User: What surface does this minibinder cover on the SPOR domain of Pseudomonas aeruginosa RlpA, an endolytic peptidoglycan transglycosylase?

Target: SLPADGLYLQVGAFANPDAAELLKAKLSGVTAAPVFISSVVRNQQILHRVRLGPIGSADEVSRTQDSIRVANLGQPTLVRPD

Starting binder: MDVVEKFRAELEIVQTLGLDHPDDLTAIQNLLFGLKNARDTGTPDEQRQIDELRVATEELKAEFHRKAAAQ

Predicted structure:
């Protein structure tokens, strides 16, 4: 059977799009997982969330979270994809 | 392209987010982290302004938690 949809992590959220792009670039150096920005409207403002995935296993999620924490790039949390 | 002006604009946006969603807290924390990282690269006047923004951002974080505790 085919793999599941995969797991996603959110590492940061920024009102400043340049800050989101900077974190995305730094995360791309720490993980092979695709890193992307998911922007949403919150109270008529735009919030740029920095996420990565799909990740194929819980073990890889744990390793990725550890790498992000060691690099001091944020506090990664599991999220559902949009 | 003034770094302090960019932080001030970012804080103004974060202040309007409602303080009722986990993404709001994440945005507050990430702004505070950015302010702390930028501080030592500034002139003395920029450092003073960044410190003022840090105080305001910490107050916003405290307000988030007060609002959450009242739920």
């Amino acid at each position: 059977s085919l793999p599941a949809d995969g797991l996603y992590l959110q590492v940061g959220a920024f009102a400043n799009p340049d800050a989101a792009e900077l974190l995305k670039a730094k995360l791309s150096g720490v993980t092979a997982a695709p890193v992307f920005i998911s922007s949403v409207v919150r109270n008529q403002q735009i919030l740029h969330r920095v996420r990565l995935g799909p990740i194929g296993s819980a073990d890889e999620v744990s390793r990725t979270q550890d790498s992000i924490r060691v690099a001091n790039l944020g506090q990664p949390t599991l999220v559902r994809p949009d | 392209m003034d770094v302090v002006e960019k932080f001030r604009a970012e804080l103004e946006i974060v202040q309007t987010l409602g303080l009722d969603h986990p993404d709001d807290l994440t945005a507050i924390q990430n702004l505070l982290f950015g302010l702390k990282n930028a501080r030592d690269t500034g002139t003395p006047d920029e450092q003073r302004q960044i410190d003022e923004l840090r105080v305001a951002t910490e107050e916003l974080k405290a307000e988030f938690h007060r609002k959450a505790a009242a739920q």

Model: It covers a patch of strands and neighbouring loops. There the target offers the small residues G12, A13 and A15, hydrophobic F14 and L47, polar Q10, N43 and Q45, and positively charged R42 and R49. The 71-residue binder meets them with two helices and their connecting loop. All structures and effects on binding here come from computation, not measurement. Each design is compared with the reference, the best binder so far, initially the starting sequence.

User: What does G18L do in the binder's loop?

Model: Predicted affinity decreases sharply. G18 only grazes target N43, and with leucine the binder has no reliable placement. The loop may need glycine's backbone freedom or its small size.

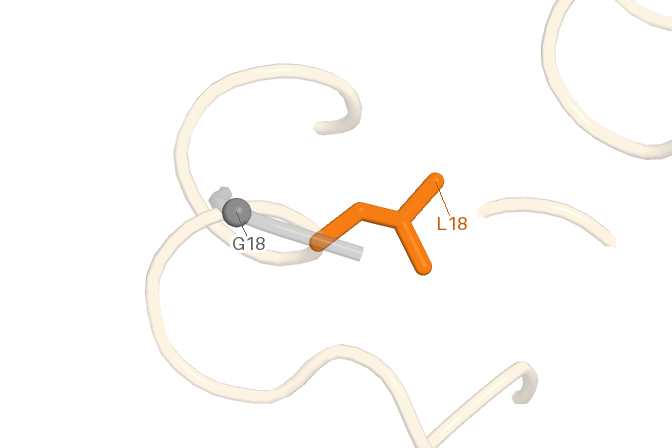
G18L with the old binder laid onto the new pose, old side chain gray and new orange; target residues, otherwise blue, are too distant to appear. These views use one predicted model apiece and draw its polar contacts as dashes; the discussion ignores those that don't recur across predictions.

User: And F33H, in helix 2?

Model: Predicted affinity is essentially unchanged. F33 brushes target N72, while histidine finds no lasting partner. Binder L17 shifts its packing from target R42 to L47. The reference stays.

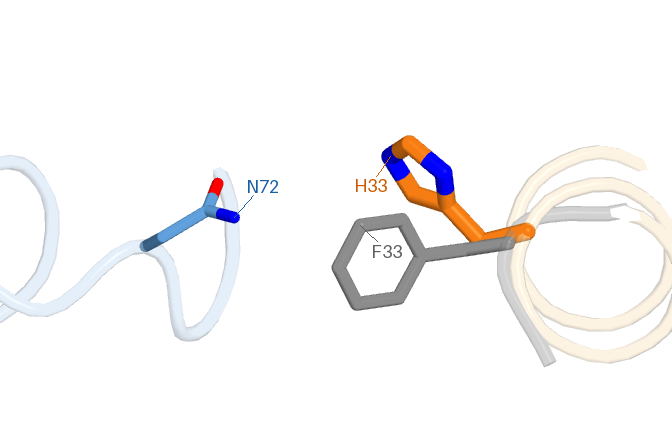
F33H beside target N72.

User: What about A27V, in the same helix?

Model: It brings a large decrease in predicted affinity. Alanine lightly touches target A13 and L47, whereas valine presses against both and F14. Binder T16 loses its backbone hydrogen bond to target N43, and binder L17 trades packing against target R42 for Q45 and L47. The extra bulk may push the binder out of position.

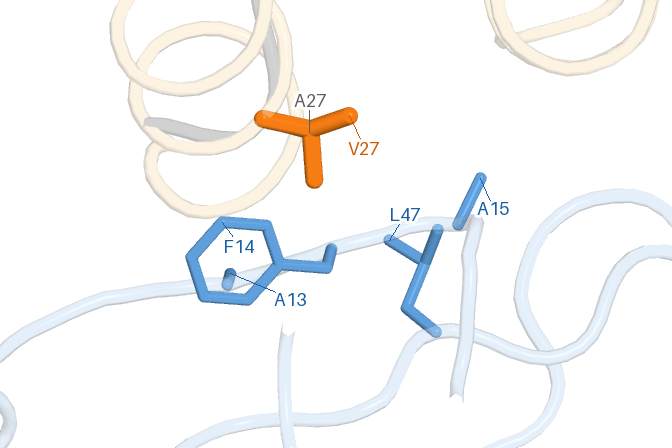
A27V with target A13, F14, A15 and L47.

User: How does I13V fare in helix 1?

Model: Predicted affinity decreases. Both side chains rest against target A15 and Q45, but with valine, binder T16 and L17 gain packing while the backbone bond from T16 to target N43 disappears. The shorter side chain perhaps lets the helix settle differently.

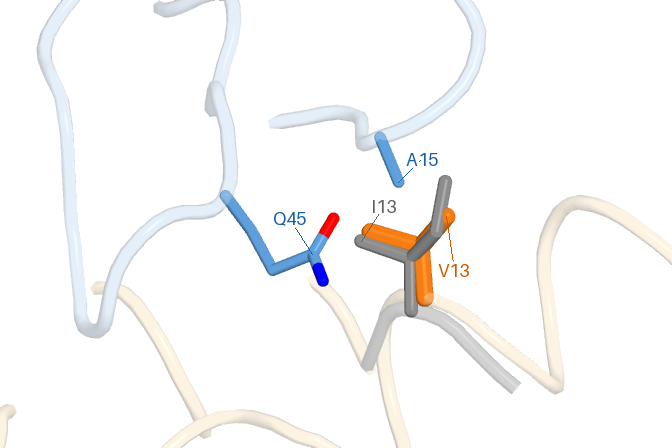
I13V with target A15 and Q45.

User: Does D24E in helix 2 matter?

Model: Predicted affinity probably decreases. Either acid forms a salt bridge with target R42, and binder L17 gains packing against target Q45 and L47, so the contacts offer no clear explanation. D24 stays.

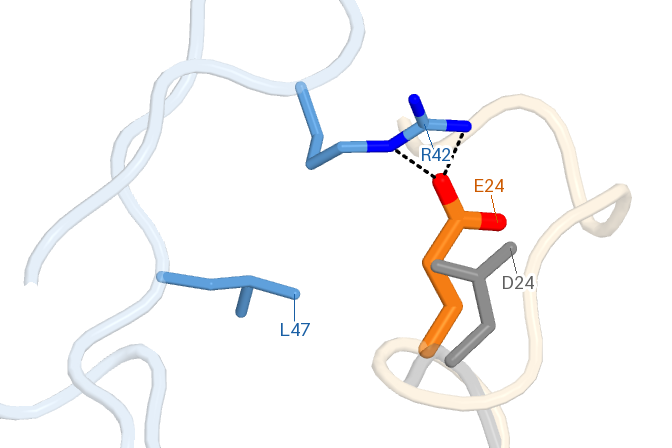
D24E with target R42 and L47.

User: What happens with F33T?

Model: Predicted affinity increases, and this design becomes the reference. Threonine gives up the faint contact with target N72 and makes no steady one of its own. Histidine also lacks a partner, so contacts do not explain the gain.

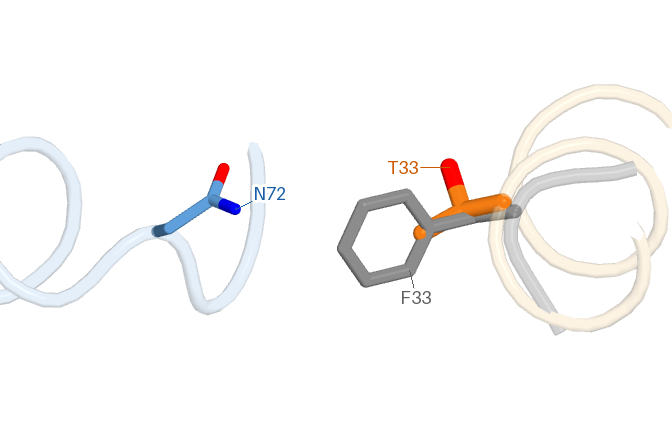
F33T beside target N72.

User: With F33T carried forward, what does N30I do?

Model: Predicted affinity decreases steeply. From helix 2, N30 hydrogen-bonds to the backbone of target A13 and lies against F14. Isoleucine's side chain cannot make that bond, which may be why no dependable binding arrangement emerges.

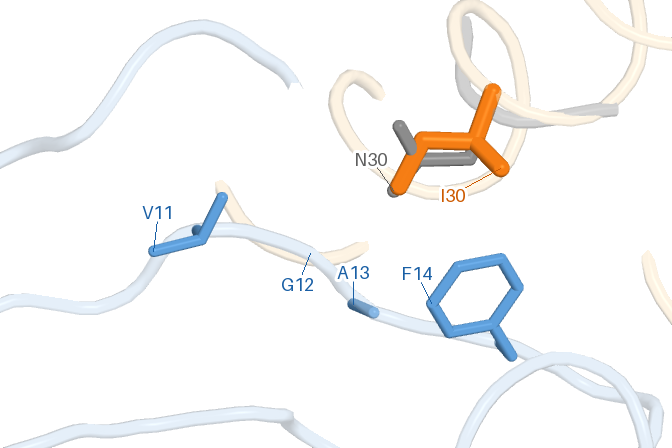
N30I with target V11, G12, A13 and F14.

User: And T26F, a turn earlier?

Model: Predicted affinity holds about level. Threonine sits against target G12 and A13, and phenylalanine extends that coverage to Q10 and V11. Binder D23 gains contact with target L47, but binder T16 loses its hydrogen bond to target Q45. The changes may offset each other, and T26 stays.

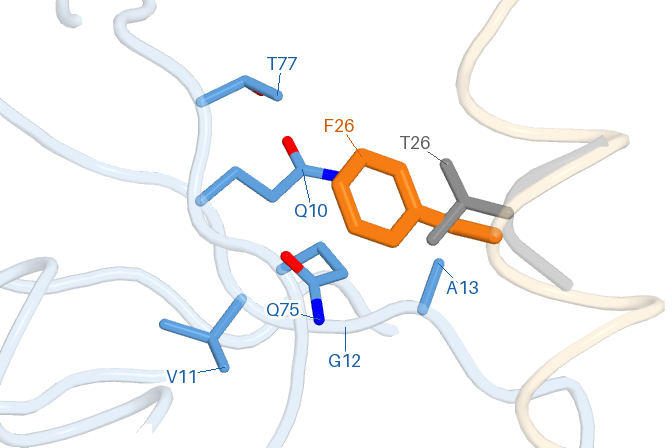
T26F with target Q10, V11, G12, A13, Q75 and T77.

User: What about H21Q, in the loop?

Model: The decrease in predicted affinity is large. Glutamine lies against target R42, as histidine does, but that arginine's salt bridge with binder D20 gives way to one with binder D23. Histidine may help organize the acids around it.

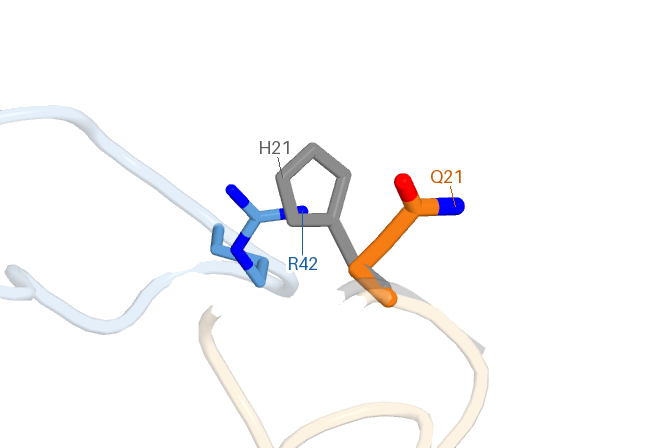
H21Q beside target R42.

User: How does I13V fare alongside F33T?

Model: This time predicted affinity hardly moves, and I13 stays. Valine retains the packing against target A15 and Q45. Binder T16 loses its hydrogen bond to target Q45 but keeps the one to N43, possibly explaining why the same replacement costs less here.

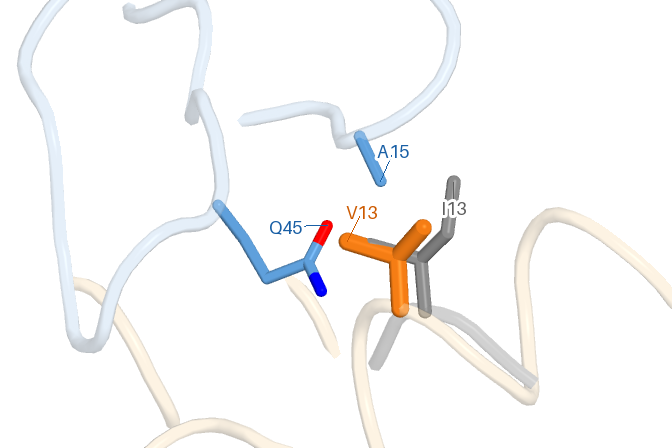
I13V with target A15 and Q45.

User: What does N30L do?

Model: It greatly decreases predicted affinity, leaving the binder's placement uncertain. Leucine is close to asparagine in size but has no polar group for the backbone of target A13. Together with N30I, this suggests that hydrophobic bulk cannot substitute for that hydrogen bond.

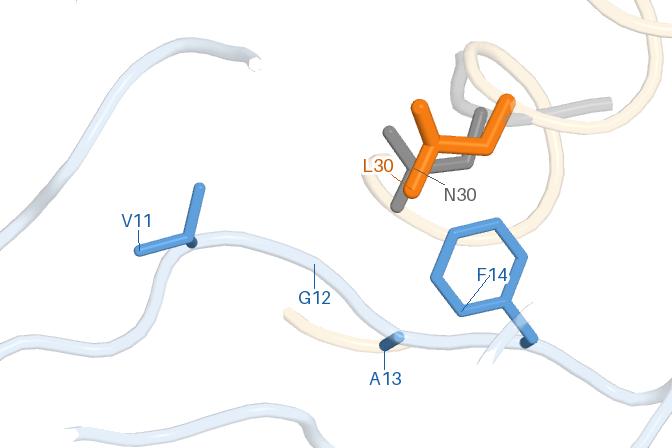
N30L with target V11, G12, A13 and F14.

User: And L17S, at the end of helix 1?

Model: Predicted affinity decreases heavily. In the reference, leucine lightly touches target R42, N43, Q45 and L47. With serine, backbone hydrogen bonds form to target R42 and N43, while binder T16 loses its own to N43. The new bonds apparently cannot compensate for that loss or for leucine's hydrophobic cover.

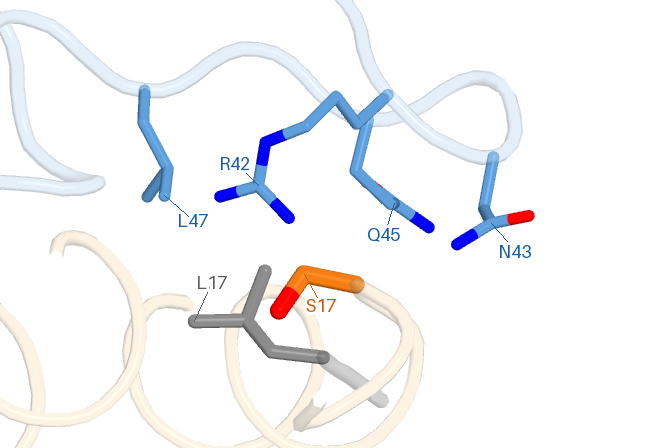
L17S with target R42, N43, Q45 and L47.

User: How about D23T, in helix 2?

Model: A large decrease in predicted affinity follows. Aspartate hydrogen-bonds to target Q10 and lies against R49, forming a salt bridge with it. Neutral threonine yields no trustworthy pose, suggesting that the charge pair anchors this helix.

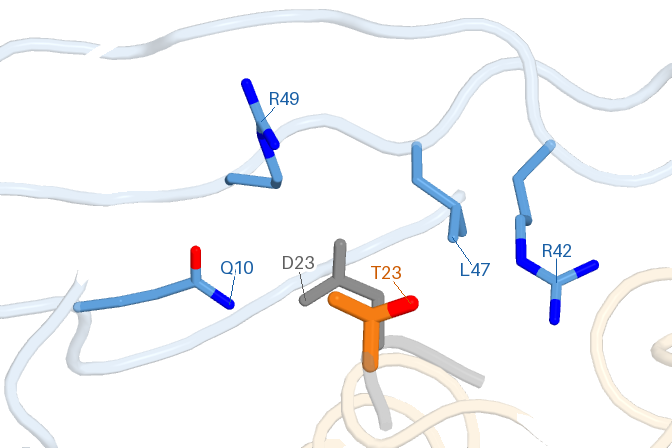
D23T with target Q10, R42, L47 and R49.

User: What does T16S do in helix 1?

Model: Predicted affinity increases slightly, making T16S+F33T the reference. Serine keeps the backbone hydrogen bond to target N43, although threonine's bond to target Q45 is absent in this model. The contacts leave the small gain unexplained.

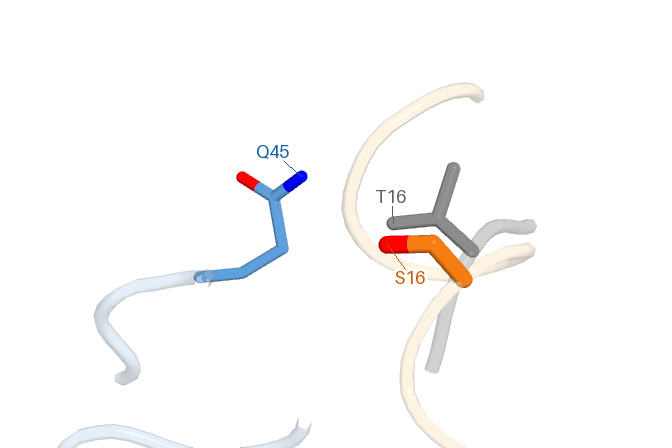
T16S beside target Q45.

User: And S16Y, at that same position?

Model: That decreases predicted affinity, so serine stays. Tyrosine preserves the backbone bond to target N43 and adds packing against Q45, while binder D23 shifts its packing from target R49 to L47. Accommodating the ring may disturb the fit elsewhere.

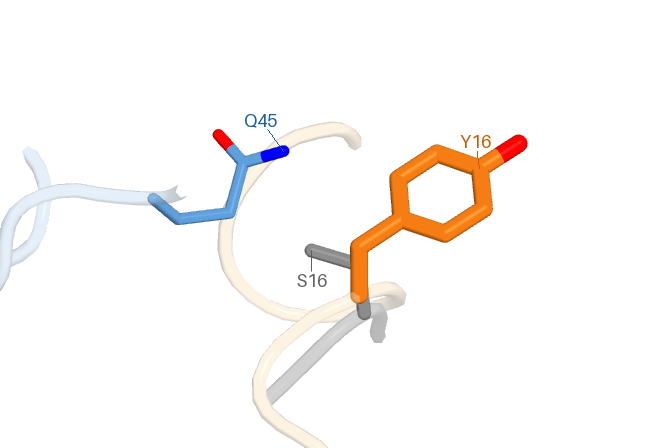
S16Y beside target Q45.

User: What happens with N30T?

Model: Predicted affinity increases, and the replacement joins the reference. Threonine keeps asparagine's hydrogen bond to the backbone of target A13 and widens its packing from F14 to include G12 and A13. Binder E10 trades packing against target N16 for F14 and gains hydrogen bonds to the backbone of target A15 and N16. Threonine's hydroxyl and methyl plausibly suit a surface where exposed backbone borders nonpolar side chains.

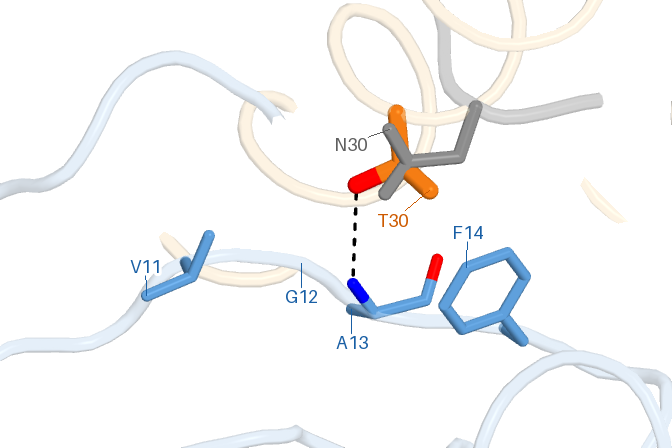
N30T with target V11, G12, A13 and F14.

User: Which design is best overall?

Model: It is T16S+N30T+F33T, with a confidently modelled interface and a large increase in predicted affinity over the start.

Final binder: MDVVEKFRAELEIVQSLGLDHPDDLTAIQTLLTGLKNARDTGTPDEQRQIDELRVATEELKAEFHRKAAAQ

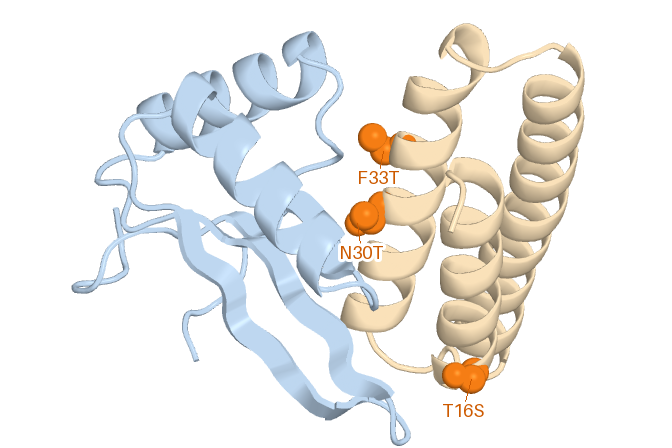
The whole final complex, with the target pale blue, the binder pale orange and side chains that differ from the start as orange spheres.

User: What does this target want from a binder?

Model: The predictions favor acids facing its arginines: binder D20 and D24 at target R42, with binder H21 alongside, and binder D23 at target R49 and Q10. They also favor hydrogen bonds to exposed target backbone, from binder E10 and from a compact polar residue at binder position 30, where threonine does best among those tried.

Elsewhere on the binder, they favor hydrophobic I13 against target A15 and Q45, L17 against target R42, Q45 and L47, and a small residue at position 16 that keeps the backbone bond to target N43. Binder position 26 tolerates an aromatic ring, and position 33 prefers threonine without an evident contact to explain it.

They argue against leucine at binder position 18, serine at 17, glutamine at 21, added bulk at 16 or 27, losing the acid at 23, purely hydrophobic side chains at 30, and probably a longer acid at 24. Extra packing alone does not assure higher predicted affinity, particularly when it disturbs existing polar contacts.